A histidine on a loop between helices stands out at this site on MntR, a metal-responsive transcriptional regulator from Alphaproteobacteria. Around it lie hydrophobic side chains with a charged rim, and facing it is a two-helix minibinder of 66 residues. Every structure and outcome here is a computational prediction, with no experimental measurement behind it.

The target sequence is: MGRHRLRHDVANRHDDRSAGTAVSELTGAARRAAAFRRMRDAQRTEVAEDYVELIGDLIAETGEARLTDLSEHLGVSHATAAKVVQRLQREGLVESRPYRSIFLTEDGAAVAAMSRDRHRIVHEFLRALGVSELNAEADAEGIEHHVSQETLDALARLTRKLAKS

The starting binder is: RRRRRRRRSRRRRRLRRSFYRFMRMYEILLRLLEENANDPEIREILERILRPFERNIEELAFLLRQ

Predicted structure:
């Protein structure tokens, strides 16, 4: 485990207090519940993005995406894949009928494109630093869904700056 | 029961993997900050990136202690 001795040498992260707590403070149980809820929401977003990306890839590569394809590529059961696809349809990201091809809606295609761009940003940063293709791919996948677009934009700027030096 | 215990164990493993991924990236970013301490533009960009990473790491650590 790494040690974080240097944290900008500025203690702004833990500046207390009175301005940041003018409304109310969460109890320990409420804070824990909120943290787990944020984690669940992030995981749901990650799953949605992975599915729409894969659906788009399959359509581009083979002409169609079917539930069996999703189950095989993602390593999940048919039942699990079906539940996620049903959710994505309710969310307006895909169109699906039993035993037929799955299609992306305009919104689903936009989500897939944004997710690919996020992956590319993190991946290119890691590659610029000499991280192997295999590790850059795996690390980008684990990070891209859990940072804001503002953070990703900063990362892209950093990559460009480092390439010019 | 057993199903609940298994579900909690799988969630903890996912949290731990996420924590170590963020820690690895964070360590890379800190090294870049040290290596580029004399470039104000790179420092500013890194500080913008480091802050949310620290927040994510702290949240993951908090959840892992629960």
């Amino acid at each position: 485990m790494g040690r974080h001795r240097l944290r900008h040498d500025v203690a702004n992260r833990h500046d207390d207090r009175s301005a940041g707590t003018a409304v109310s403070e969460l109890t320990g149980a409420a804070r824990r519940a909120a943290a787990f809820r944020r984690m669940r929401d992030a995981q749901r977003t990650e799953v949605a993005e992975d599915y729409v990306e894969l659906i788009g890839d399959l359509i581009a590569e083979t002409g169609e995406a079917r539930l069996t394809d999703l189950s095989e590529h993602l390593g999940v059961s048919h039942a699990t894949a079906a539940k996620v696809v049903q959710r994505l349809q309710r969310e307006g990201l895909v169109e699906s009928r039993p035993y037929r091809s799955i299609f992306l809606t305009e919104d689903g295609a936009a989500v897939a494109a944004m997710s690919r761009d996020r992956h590319r940003i993190v991946h290119e940063f890691l590659r610029a630093l000499g991280v192997s293709e295999l590790n850059a791919e795996a690390d980008a996948e684990g990070i891209e869904h859990h940072v804001s677009q503002e953070t990703l934009d900063a990362l892209a700027r950093l990559t460009r700056k480092l390439a010019k030096s | 029961r057993r199903r609940r215990r298994r579900r909690r164990s799988r969630r903890r493993r996912r949290l731990r993997r996420s924590f170590y991924r963020f820690m690895r990236m964070y360590e890379i970013l800190l090294r870049l900050l040290e290596e580029n301490a004399n470039d104000p533009e790179i420092r500013e960009i890194l500080e913008r990136i480091l802050r949310p990473f620290e927040r994510n790491i702290e949240e993951l650590a908090f959840l892992l202690r629960q």

Each variant is compared with the working design, the best one so far.

We begin with binder Leu15 to Ala, which gives a poorer predicted binder. Leucine rests against target Met39, whereas alanine makes no lasting contact. The binder shifts, and its Arg11 leaves target Phe36. The larger side chain probably helps seat the first helix, and we keep it.

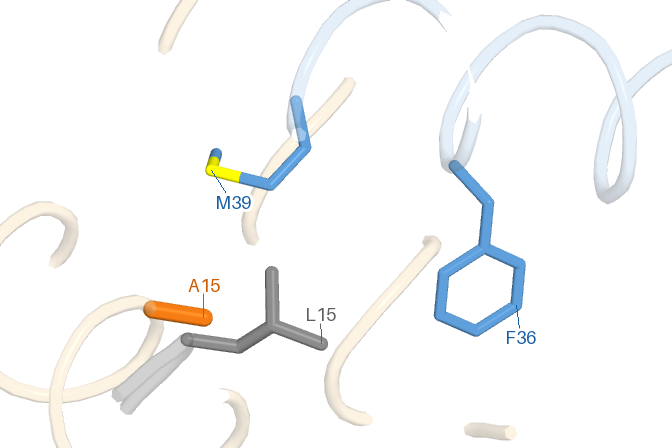
Binder Leu15 to Ala near target Phe36 and Met39, with the old side chain gray, the new one orange and target residues blue. Throughout, dashed lines are the polar contacts of just the one model drawn; a bond that most other predictions lack is treated as absent in the text.

Next door, Arg14 to Tyr is predicted to be beneficial. Arginine only grazes target Gln43. Tyrosine lies against Met39 and Gln43 and hydrogen-bonds to Glu46 and His146, the loop histidine. A ring tipped with a hydroxyl seems to suit this partly greasy, partly polar spot. Tyr14 enters the working design.

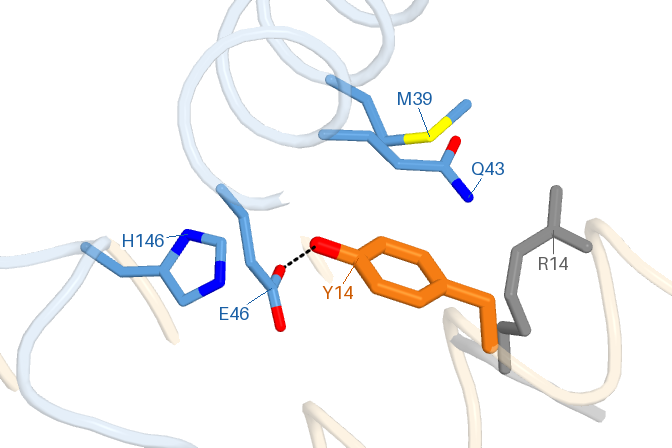
Binder Arg14 to Tyr, with target Met39, Gln43, Glu46 and His146.

Arg21 to Ile together with Pro52 to Ala is predicted to be neutral. Position 21 trades target Gly142 for Asp139 and Ile143, while alanine touches Thr151 as proline did. The binder moves, and its Tyr14 loses Met39 and Gln43, so gains and losses may cancel. Neither change stays.

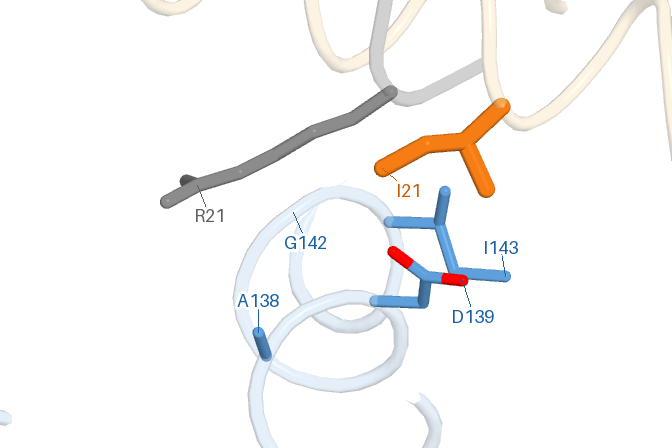
Binder Arg21 to Ile, with target Ala138, Asp139, Gly142 and Ile143.

Combining Phe22 to Ile with Leu63 to Phe makes a far poorer predicted binder. Phe22 spans target Ile143, His146 and Val147, but isoleucine reaches only His146. Position 63 keeps its partners, Ala35, Phe36 and Met39, as the pose shifts. Losing the ring at 22 is a plausible cause, though added bulk at 63 could also contribute.

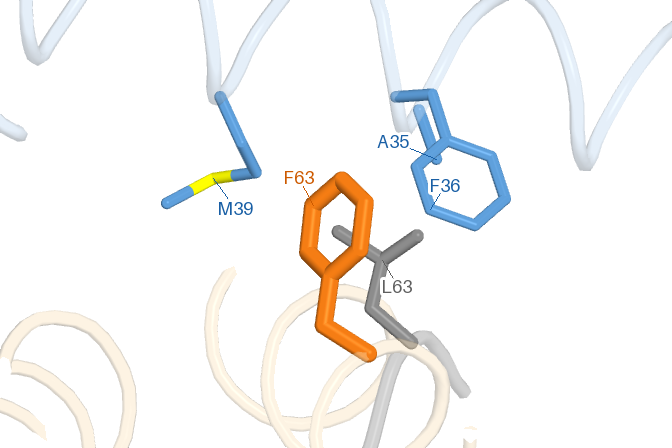
Binder Leu63 to Phe, with target Ala35, Phe36 and Met39.

Asn56 to Val leaves predicted binding about the same. Asparagine hydrogen-bonds to the backbone of target His146; valine cannot, and just brushes His146 and Val147. That bond appears dispensable, but with no gain we keep asparagine.

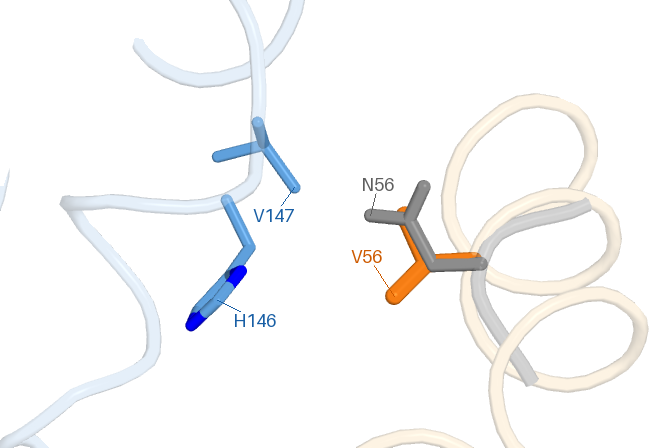
Binder Asn56 to Val, with target His146 and Val147.

With Met25 to Tyr and Phe62 to Leu, we get a better predicted binder. Methionine touches target Phe125 and Leu126. Tyrosine contacts Leu126, Leu129, Val131, Asp139 and Ile143, and hydrogen-bonds to Asp139, which also gains a salt bridge from binder Arg21. Position 62 moves from target Arg32 and Ala35 to Arg31.

Tyrosine's fit to a hydrophobic pocket with an acidic edge is a tempting explanation, but neither change is tested alone. Both join the working design.

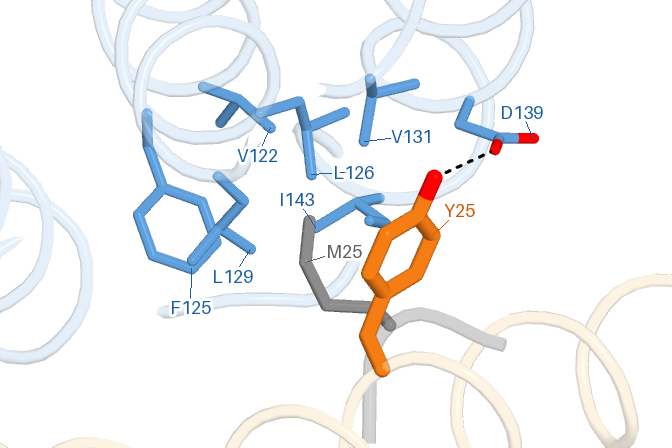
Binder Met25 to Tyr, with target residues including Phe125, Leu126, Leu129, Val131, Asp139 and Ile143.

Shortening Glu41 to Asp is predicted to be neutral. The salt bridge to target Lys161 survives, although the packing against that lysine goes, as does its bridge to binder Asp39. Either acid seems to serve, and Glu41 remains.

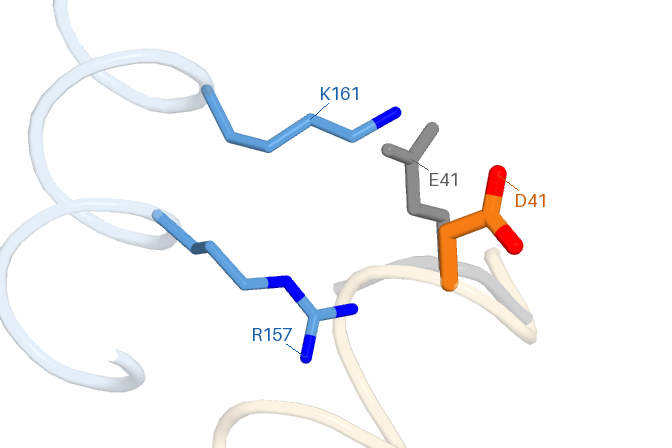
Binder Glu41 to Asp, with target Arg157 and Lys161.

Ser18 to Thr makes no appreciable predicted difference. Serine has no stable partner, while threonine, a methyl group larger, reaches target His146. The added contact is apparently too modest to matter, so serine stays.

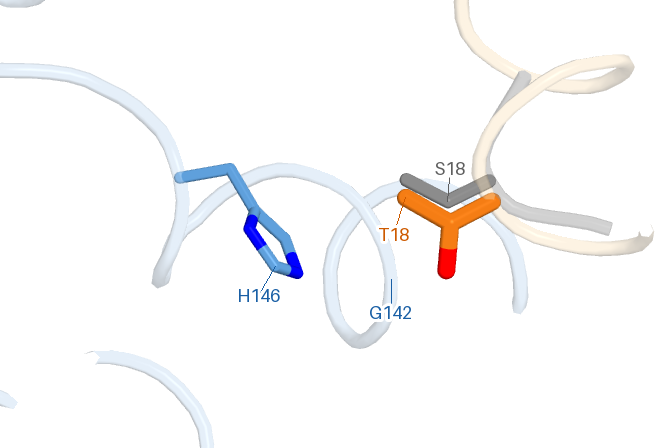
Binder Ser18 to Thr, with target Gly142 and His146.

For Arg11 to Met plus Pro52 to Ala, the prediction is neutral. Position 11 swaps target Met39 for Phe36 and Gln43, and position 52 still meets Thr151. This suggests that neither the charge at 11 nor the proline ring is essential. We adopt neither change.

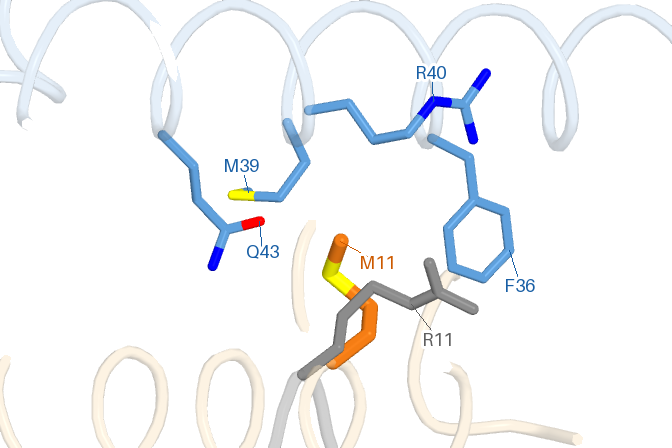
Binder Arg11 to Met, with target Phe36, Met39, Arg40 and Gln43.

Phe22 to Ile with Leu29 to Tyr is predicted to be strongly deleterious. In the working design, Phe22 sits against target Ile143 and His146, and Leu29 against Phe125. The variant cannot be placed reliably, so its contacts are unknown. Both poor results with Ile22 cast suspicion on that change, although tyrosine might also crowd position 29.

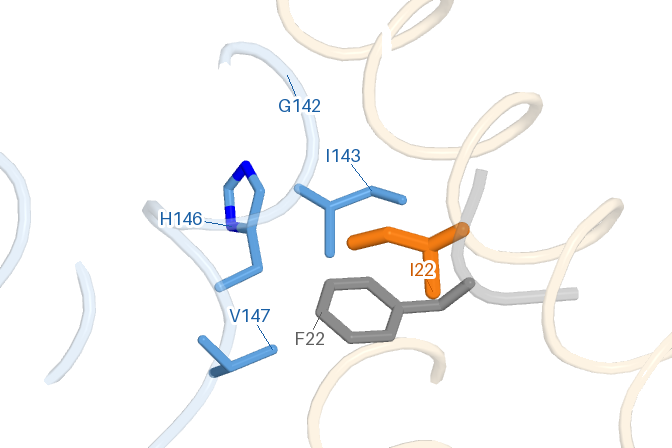
Binder Phe22 to Ile, with target Gly142, Ile143, His146 and Val147.

Pairing Arg11 to Met with Ser18 to Thr yields neither a better nor a poorer predicted binder. Methionine lies on target Phe36 instead of Met39, and threonine again reaches His146. Both positions look tolerant of these changes, and the working design stands.

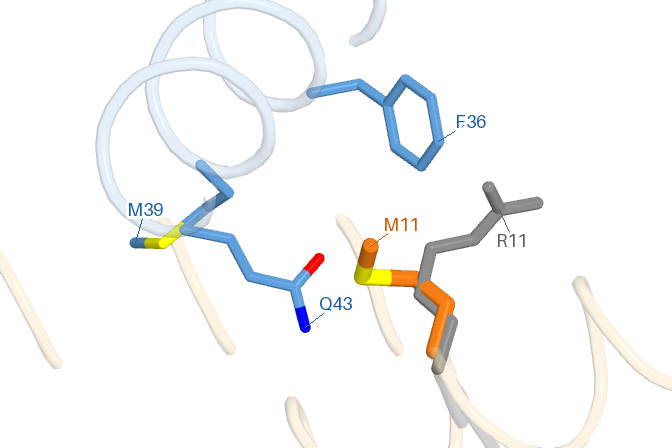
Binder Arg11 to Met, with target Phe36, Met39 and Gln43.

Leu33 to Gln is predicted to have little effect. Neither side chain holds a contact with the target, which probably explains why a polar group is acceptable here. We retain leucine.

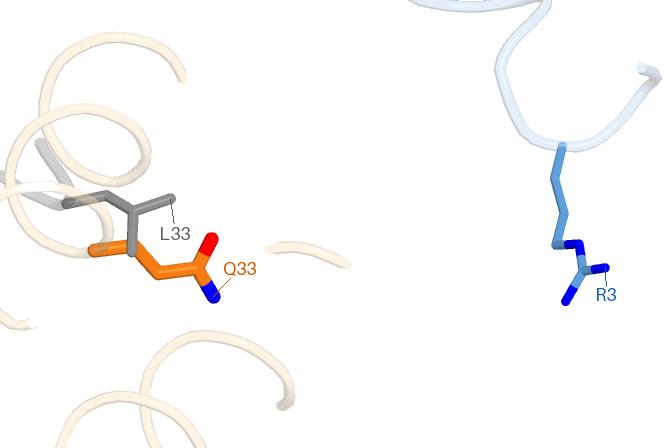
Binder Leu33 to Gln, with target Arg3.

Changing Glu44 to Leu and Glu54 to Gln comes out neutral in the prediction. Position 44 gives up its salt bridge with target Arg157, while position 54, previously unengaged, meets target Leu6. Either the bridge matters little or the new contact compensates. Both glutamates stay.

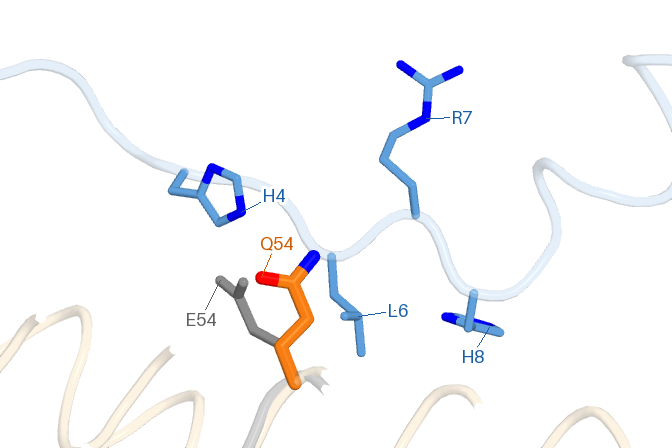
Binder Glu54 to Gln, with target His4, Leu6, Arg7 and His8.

Phe22 to Asp alongside Tyr26 to Asp produces a much poorer predicted binder. The original rings cover target Ile143 and His146 from position 22, and Leu6 from position 26. No trustworthy binding pose emerges for the variant. Short, charged side chains are probably costly against these largely nonpolar partners, though we cannot divide the blame.

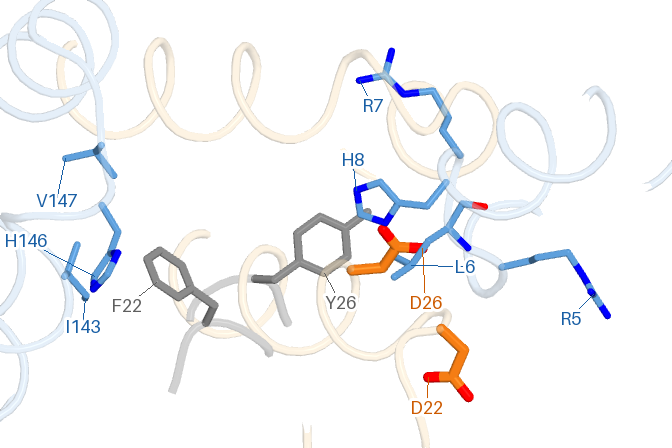
Binder Phe22 to Asp and Tyr26 to Asp, laid onto the earlier design's pose, with target residues including Leu6, Ile143, His146 and Val147.

Asn56 to Val, now in the design containing Tyr25 and Leu62, is again predicted to be neutral. Valine leans on target His146 in place of the hydrogen bond to its backbone. Polar and nonpolar contacts seem about equally useful here, and Asn56 remains.

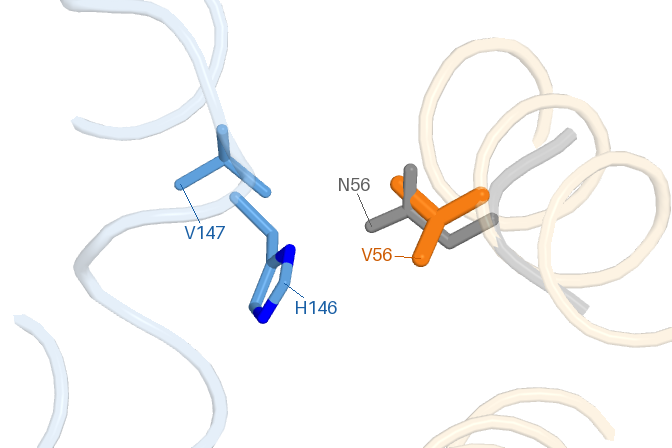
Binder Asn56 to Val, with target His146 and Val147.

Leu29 to Met gives a comparable predicted binder. Both side chains rest on target Phe125, as we might expect of hydrophobic residues of similar size. The change is not carried forward.

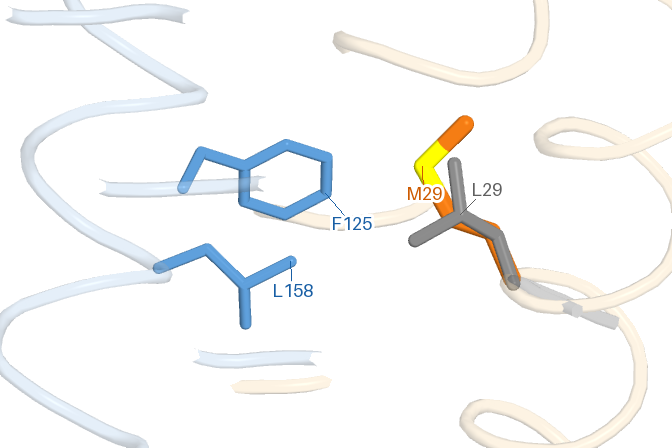
Binder Leu29 to Met, with target Phe125 and Leu158.

The best design overall therefore carries Arg14 to Tyr, Met25 to Tyr and Phe62 to Leu. It is a far better predicted binder than the start, and its interface is modelled with confidence.

Its sequence is: RRRRRRRRSRRRRYLRRSFYRFMRYYEILLRLLEENANDPEIREILERILRPFERNIEELALLLRQ

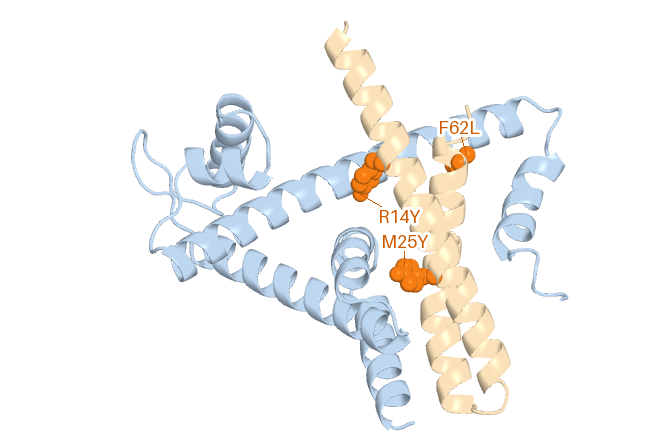
The whole final complex, with the target pale blue, the binder pale orange and the side chains that differ from the start as orange spheres.

So what does this target want? The predictions favor aromatic side chains along the binder's first helix. Tyr14, the only gain traced to a single change, packs against target Gln43 and hydrogen-bonds to His146 in the final model. Phe22 covers target Ile143 and His146. Tyr25, favored in company with Leu62, fills the hydrophobic pocket beside target Asp139. Leucine is preferred to alanine at binder position 15, and either leucine or methionine suits position 29.

On the second helix, binder Ile45, Leu46 and Ile49 gather around target Leu158, and binder Glu59 pairs with target Arg38, though none of these is varied. The changes tried at binder positions 11, 18, 21, 33, 41, 44, 52, 54 and 56 appear tolerated, so an extra contact or a lost salt bridge need not move the prediction.

Above all, the predictions argue against replacing Phe22 with isoleucine or aspartate. Every variant that does so fares far worse, although each carries a second change, so Phe63, Tyr29 and Asp26 also remain suspect.